# Minibinder design against a DUF2190 family protein

Target, a DUF2190 family protein from a Patescibacteria bacterium: MFGGLNEKIAHFSSIGTANELAYVYFDKAVVIKKVWVINSAAVTYAAATLELEAKVINRGTDGLGTAVIATLGTDVNWAAHVAKISDITDTELDAGIIVSLQRAHTAGTPLGVLSGGITYVEGSL

Starting binder, 88 residues: SSAALKARLIRQFKQLKRQNRRIEAQINRLLKKGRRENRREGRPTRIDDGRGSNILDPRDRQQFQRLVQQHAQNEQRMRRLAARVAAQ

A model of the two together, with the target as the first chain:
């Protein structure tokens, strides 16, 4: 079965090295299938690195939600220009939901510019 | 020593980070459970406010709220630990 026949892609805007957020808005109910994030600069994880990850978060319809959909690249090396990918099961979002991409707050070597996206299908299960 | 203190602070930070990963998984399981129960019982799925208010029954919503509170407290502790590590 070709898994992408009804699959769509939403892209986050790129976020810089500061504490920026990027958003995707879903105007229809969706089921999230995959999330990926690409880092622009190679980062080596060391024992003193406190946080090296990206998070994708359901912000709800009003921006107040905090449920984490995916965490990517936690405590591992990130090669430049290579995607970290999270396959998602059973994450259903209602129409009007905002999703954010952020780097996790960290002390240590920051990730570079991040870009990413979401593979989804329309509808609900 | 300063090095020993720094190492302890890093370990404490990483422990809270692992705990928060587990809490995030628990939150997602509750939301998934609530949606399955609503579908099984023929109840309409409500708009997800990101807080579970419209998806979860009252008992599961209380558990969701406790998990969100614990996660937020851990995040605050992690920020304070990170600041202390940076000051070392």
């Amino acid at each position: 079965m070709f898994g992408g026949l009804n699959e769509k892609i939403a892209h986050f805007s790129s976020i810089g090295t500061a504490n920026e957020l990027a958003y995707v808005y879903f105007d229809k109910a969706v089921v999230i299938k995959k999330v990926w994030v690409i880092n622009s600069a190679a980062v080596t994880y060391a024992a003193a690195t406190l946080e090296l990850e990206a998070k994708v978060i359901n912000r709800g319809t009003d921006g107040l939600g905090t449920a984490v959909i995916a965490t990517l690249g936690t405590d591992v090396n990130w090669a430049a220009h290579v995607a970290k990918i999270s396959d998602i099961t059973d994450t259903e979002l209602d129409a009007g939901i905002i999703v954010s991409l952020q780097r996790a707050h960290t002390a240590g070597t920051p990730l570079g510019v991040l870009s990413g996206g979401i593979t989804y299908v329309e509808g609900s299960l | 020593s300063s090095a020993a203190l720094k190492a302890r602070l890093i370990r404490q930070f990483k422990q809270l980070k692992r705990q928060n990963r587990r809490i995030e998984a628990q939150i997602n399981r509750l939301l998934k459970k609530g949606r399955r129960e609503n579908r099984r019982e023929g109840r309409p799925t409500r708009i997800d406010d990101g807080r579970g208010s419209n998806i979860l029954d009252p008992r599961d919503r209380q558990q969701f709220q406790r998990l969100v509170q614990q996660h937020a407290q851990n995040e605050q502790r992690m920020r304070r630990l990170a600041a202390r590590v940076a000051a070392q």

The binder has two helices joined by a loop. Helix 1 runs from a nonpolar patch around target L50, past target E53, K55 and D75, to an acidic edge at target D90, E92 and D94. The loop also reaches that edge, while helix 2 touches target L50. Every structure and effect reported here comes from computation, with nothing measured.

## Helix 1 and the loop

The first candidate is K17→Y/R46→Y. Binder K17 forms a salt bridge with target D75 and hydrogen-bonds to the backbone of target L50, while R46 grazes target D94. The prediction flags a large loss of affinity. No reliable pose emerges, though removing two positive charges beside acidic residues is a plausible cause.

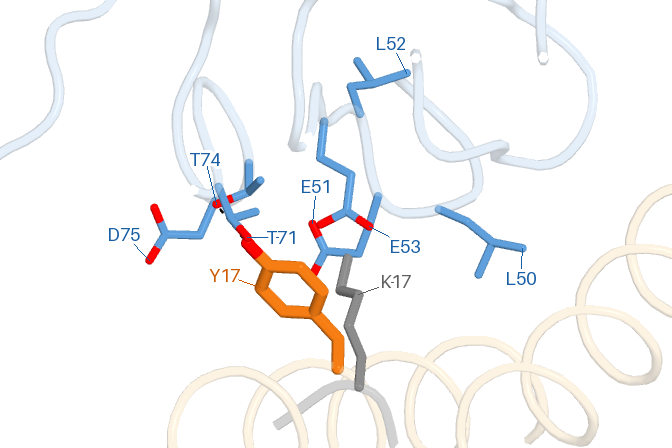
K17→Y near target L50, E51, E53 and D75, with the old side chain gray, the new one orange and target residues blue. Throughout, dashed lines are the polar contacts of just the one model drawn; the text counts only contacts that most of the models share.

I47→E/D48→T changes the loop, where I47 makes a backbone hydrogen bond to target D94 and D48 only brushes the surface. This binder is probably stronger than the start, by prediction, and becomes the best design so far. E47 hydrogen-bonds to target N58 and pairs its backbone with target E92 and D94. T48 rests on target D94, and binder G50 gains backbone bonds to target T66 and A67. The loop seems better seated, perhaps partly because an acid no longer sits beside target D94.

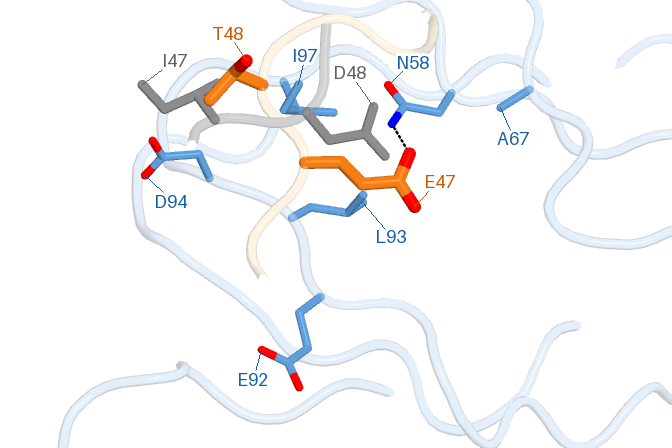
I47→E/D48→T near target N58, E92 and D94, with the old binder laid onto the new pose.

## The two helices

E75→K/A86→Q alters helix 2, where E75 skims target K55 and A86 has no lasting contact. Against the best design so far, its modelled binding is judged better, and both substitutions are kept. K75 and Q86 come only fleetingly near target T106 and A107, so the contacts do not explain the gain.

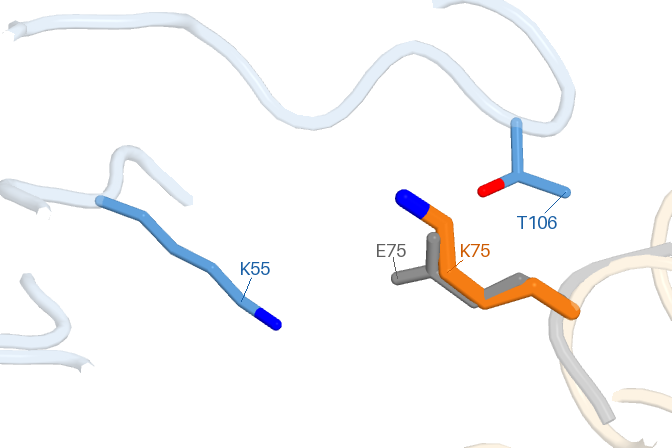
E75→K with target K55 and T106.

Next is K14→L/R21→M. Binder K14 hydrogen-bonds to target Y45 and the backbone of target A47 and T49, and R21 forms a salt bridge with target E53. The pair appears to disfavor predicted binding. L14 and M21 merely lie against target Y45 and T74, and binder K17 loses its bridge to target D75. Nonpolar contact seems a poor exchange for this polar network.

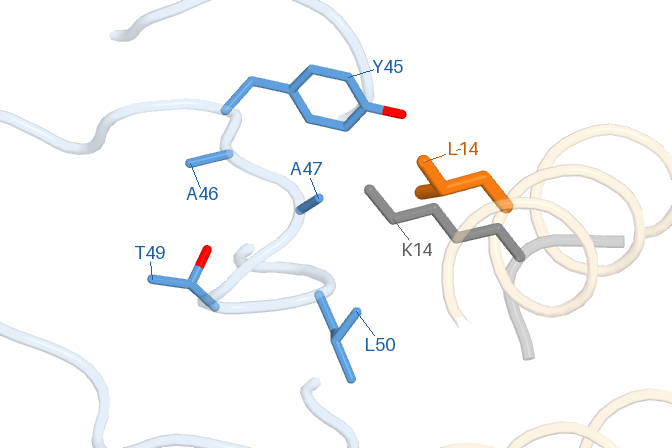
K14→L with target Y45, A47 and T49.

R21→L/A82→Y again replaces the arginine bridging to target E53, along with an alanine resting on target A107. The model suggests this binder plausibly binds better, making it the best design so far. L21 covers target T71 and T74, and binder K17 takes over the bridge to target E53. Y82 lies against target L50 and A107 and hydrogen-bonds to the latter's backbone. Either substitution could contribute, since leucine suits threonine methyl groups and tyrosine spans more surface than alanine.

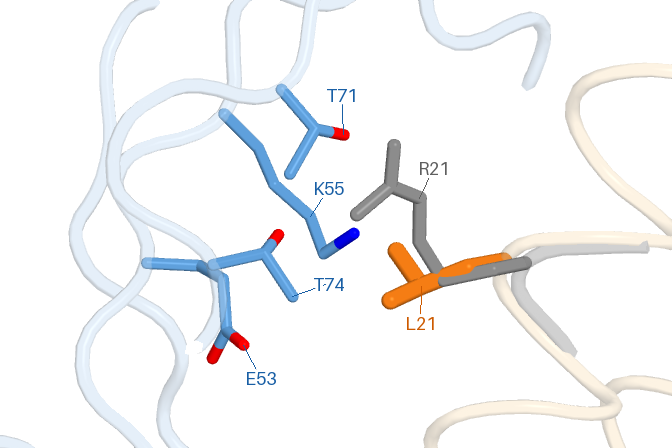
R21→L with target E53, T71 and T74.

L21→G/Y82→K replaces both new residues, which touch the target threonines and the target L50 and A107 patch. It is predicted to bind worse than the best design so far. G21 makes no stable contact. K82 gains a salt bridge to target E51, but both it and binder F13 lose target A107. The added bridge apparently cannot repay the lost packing.

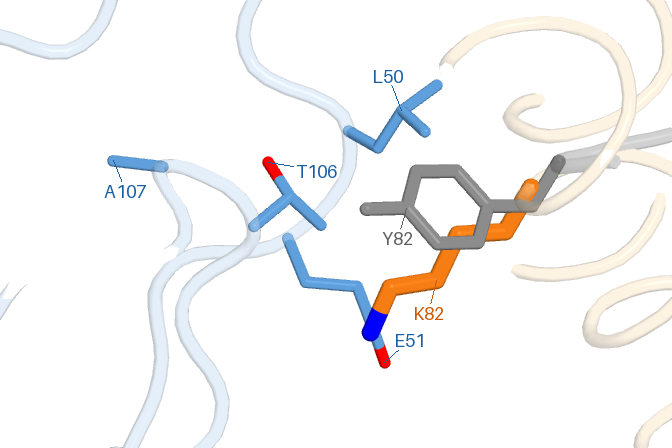
Y82→K with target L50, E51, T106 and A107.

## The loop and its flanking helices

In F13→Y/E47→L, the original F13 nestles among target L50, E51, T106 and A107, and E47 bonds to target N58. The model flags a possible loss of affinity. Y13 hydrogen-bonds to target E51 but leaves target T106 and A107. L47 keeps the backbone pairing and touches target L93, yet cannot make the side-chain bond to target N58. Either loss may matter.

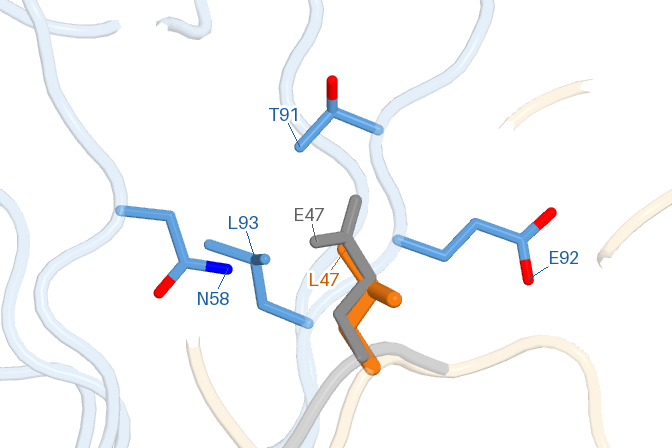
E47→L with target N58, E92 and L93.

G50→L/Y82→Q replaces the glycine paired with target T66 and A67 and the tyrosine on target L50 and A107. The result is probably a much weaker binder in the model. Binder L50 touches target N58 and A67, but the backbone bonds are gone, and Q82 retains only target L50. Glycine may permit a close approach that leucine blocks, though the lost ring could also be responsible.

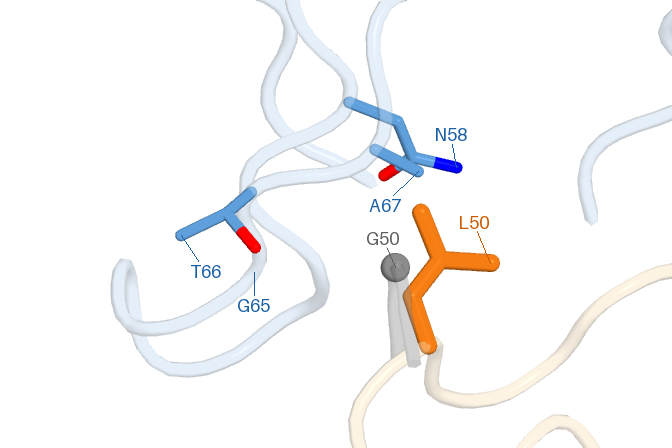
G50→L with target N58, T66 and A67.

E24→I/E47→M exchanges two glutamates. E24 forms a salt bridge with target K55 and a hydrogen bond with target T71, while E47 bonds to target N58. Computed binding is judged far worse. I24 keeps only its contact with target V68, and M47 only its backbone pairing. These sites seem to need polar partners, despite the target's overall acidity here.

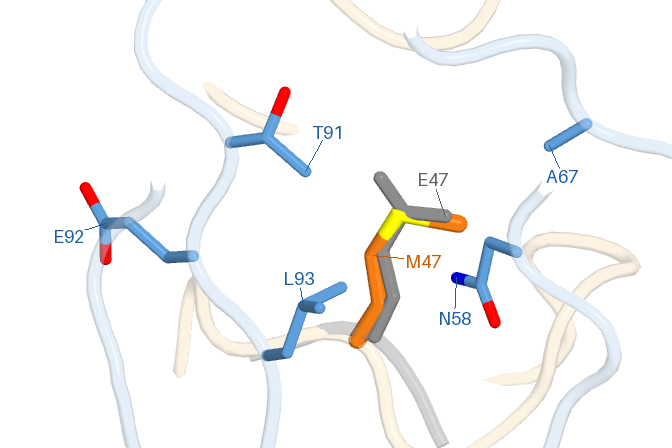
E47→M with target N58, E92 and L93.

R39→G/T48→I changes an arginine bridged to target E92 and a threonine that rests on target D94 and bonds through its backbone to target T61. Together they appear to weaken predicted binding. I48 keeps those contacts, whereas G39 has none and binder R35 slips off target E92. The missing bridge is the likelier cause, and glycine may also loosen the helix.

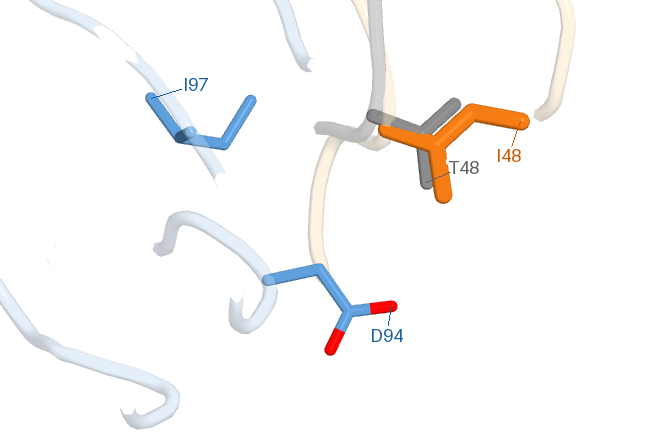
T48→I with target D94 and I97.

L21→E/E47→R alters the leucine on target T71 and T74 and the glutamate on target N58. The modelled binder plausibly binds worse. E21 hydrogen-bonds to target T74 but sits close to the like charge of target E53. R47 holds only target D94, losing target N58 and the pairing with target E92. Repulsion and a less well seated loop are both reasonable explanations.

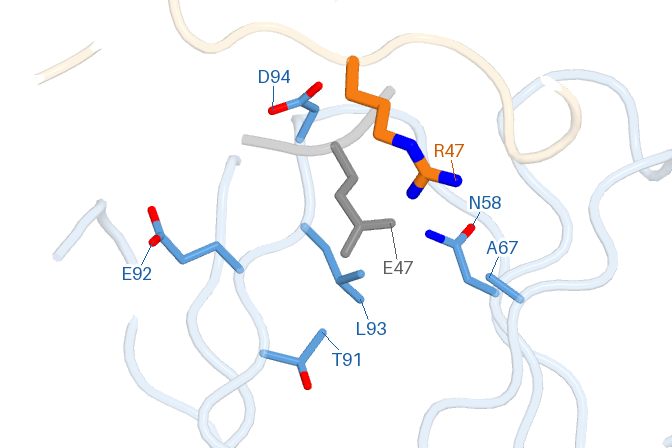
E47→R with target N58, E92 and D94.

## Contacts around the target's acidic patches

K17→H/R46→Q targets two basic residues. K17 bridges target E53 and D75, while R46 now lies across target A29, E92, L93 and D94 and hydrogen-bonds to target S124. This candidate is expected to bind worse than the best design so far. H17 hydrogen-bonds to target E53 but forms neither salt bridge, and Q46 loses target A29 and S124. Shorter, largely neutral side chains seem to fit these patches less well.

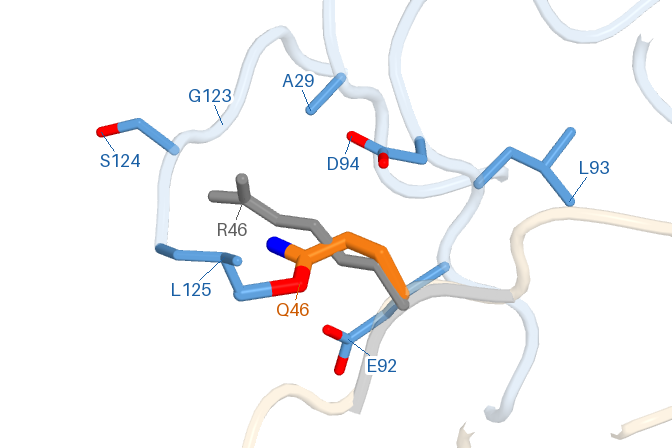
R46→Q with target A29, E92, D94 and S124.

K14→W/K17→Y puts aromatics in place of the lysines that bond to target Y45, E53, D75 and nearby backbone. The prediction flags a large drop in affinity. W14 touches a broad area from target Y45 to L50, and Y17 hydrogen-bonds to target E53. However, the lysine's salt bridges vanish and binder I10 and F13 lose target L50. The bulky rings may be displacing their neighbors.

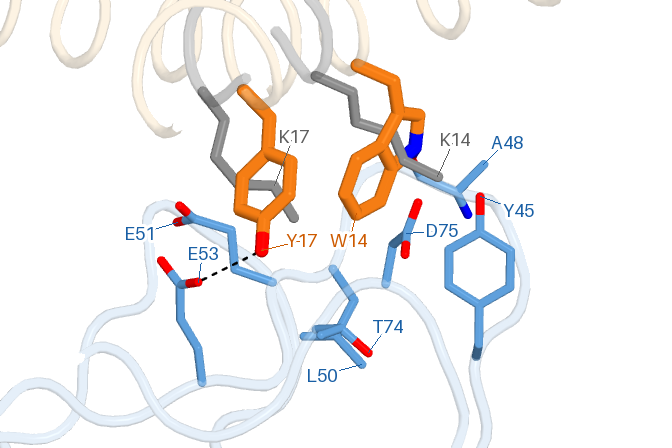
K14→W/K17→Y with target Y45, L50, E53 and D75.

R46→Q/Y82→L changes the arginine reaching target A29 and S124 and the tyrosine spanning target L50 and A107. By prediction, it is probably the weaker binder. Q46 again misses target A29 and S124, while L82 touches only target A107, without a hydrogen bond. Reduced reach at either position could account for this.

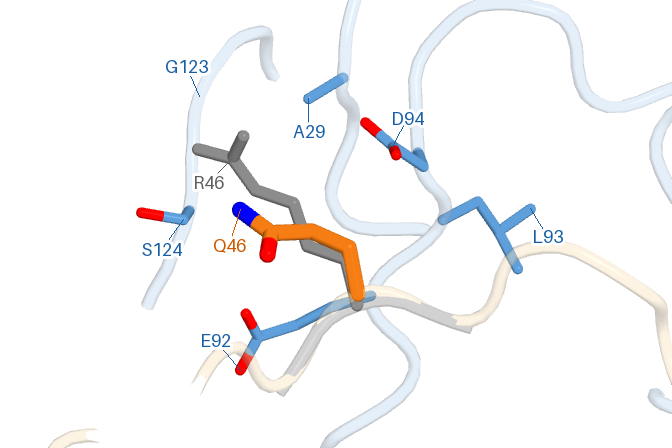
R46→Q with target A29, L93, D94 and S124.

R46→K/F64→V replaces the same arginine and a phenylalanine that grazes target T66. Its computed binding is judged about equivalent, and the best design so far stands. K46 keeps all of the arginine's packing but not the bond to target S124, and V64 has no lasting contact. That bond and the ring both look dispensable, provided position 46 stays long and positive.

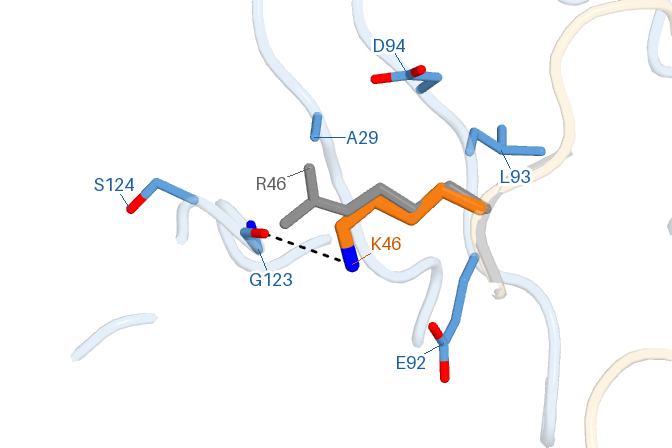
R46→K with target A29, E92, D94 and S124.

R46→I/V68→K pairs another change at that arginine with one at a valine just brushing target T66. The combination appears to disfavor binding in the model. K68 remains peripheral, and I46 retains only a backbone bond to target D94. A short, branched side chain probably cannot cover the same surface.

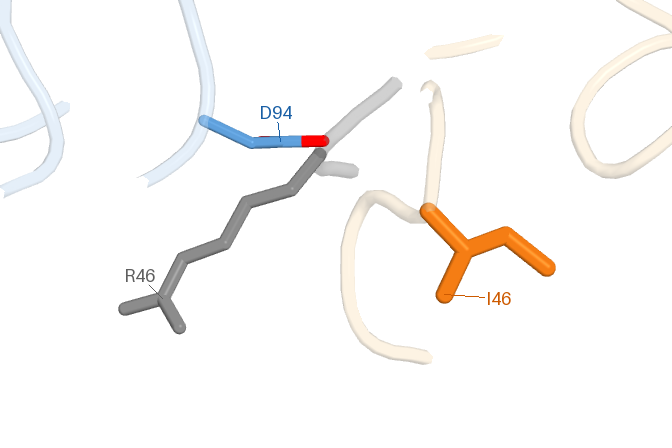
R46→I with target D94, the old binder laid onto the new pose.

K17→L/E47→K replaces the lysine bridging target E53 and D75 and the glutamate bonded to target N58, E92 and D94. Predictions suggest it binds far worse. Both new residues make only glancing contact, and binder T48 loses its backbone pairing with target T61. Two separate anchors seem to fail together.

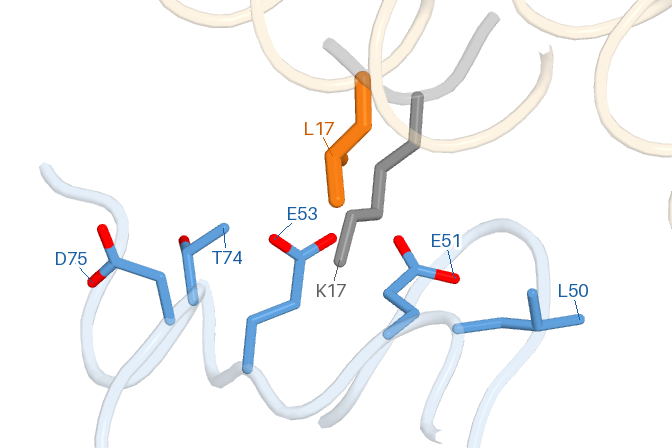
K17→L with target L50, E53 and D75.

## Helix 1 and the start of the loop

L21→R/T45→Y restores the original arginine in place of the leucine on target T71 and T74, and replaces a threonine hydrogen-bonded to target E92. It is predicted to bind much worse than the best design so far. Binder Y45 touches target E92 without that bond. R21 does not recover its bridge to target E53, and binder K17 loses its own, perhaps because the two positive charges interfere.

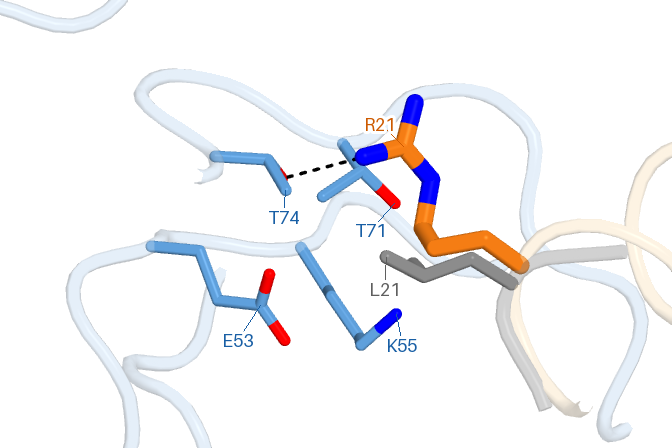
L21→R with target E53, T71 and T74.

F13→T/R39→W changes the ring among target L50, E51, T106 and A107 and the arginine bridged to target E92. The model flags a large loss of affinity. T13 reaches only target L50, W39 finds no stable partner, and binder L21 leaves the target threonines. Helix 1 likely loses its hold at both ends of the site.

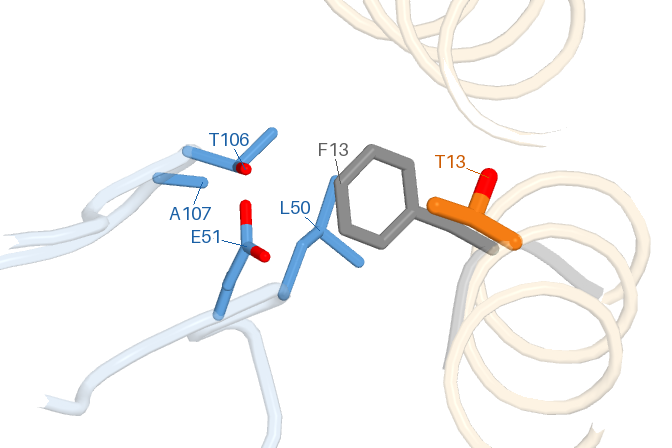
F13→T with target L50, E51, T106 and A107.

## What the target wants

The best design overall carries R21→L/I47→E/D48→T/E75→K/A82→Y/A86→Q. It is predicted to bind far better than the start, with a confidently modelled interface.

Its sequence: SSAALKARLIRQFKQLKRQNLRIEAQINRLLKKGRRENRREGRPTRETDGRGSNILDPRDRQQFQRLVQQHAQNKQRMRRLYARVQAQ

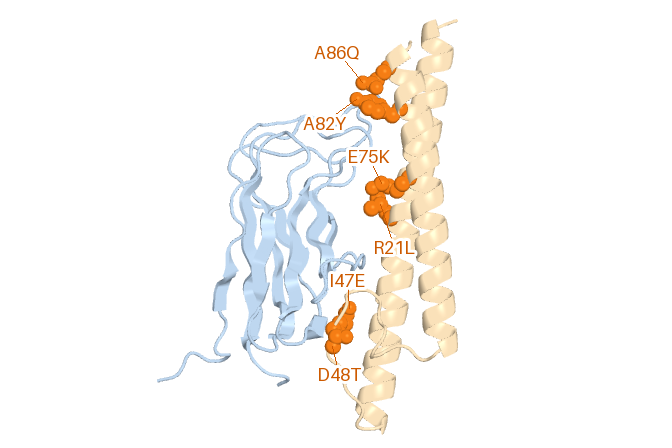
The final complex, with the target pale blue, the binder pale orange and side chains that differ from the start as orange spheres.

Because substitutions come in pairs, individual preferences remain inferences. On the patch around target L50 and A107, the predictions favor aromatic rings, binder F13 and Y82, with L21 covering target T71 and T74. They favor lysines at binder positions 14 and 17 for target Y45, E53, D75 and the exposed backbone, along with E24 opposite target K55 and R39 opposite target E92.

In the loop, they favor T45, arginine or lysine at 46, E47 for target N58, and T48 and G50 with their backbone bonds intact. They weigh against bulky or nonpolar replacements for the helix 1 lysines, a charge at 21, nonpolar or basic residues at 47, and a large side chain at 50. Extra surface contact is not predicted to pay when it costs these salt bridges and backbone bonds.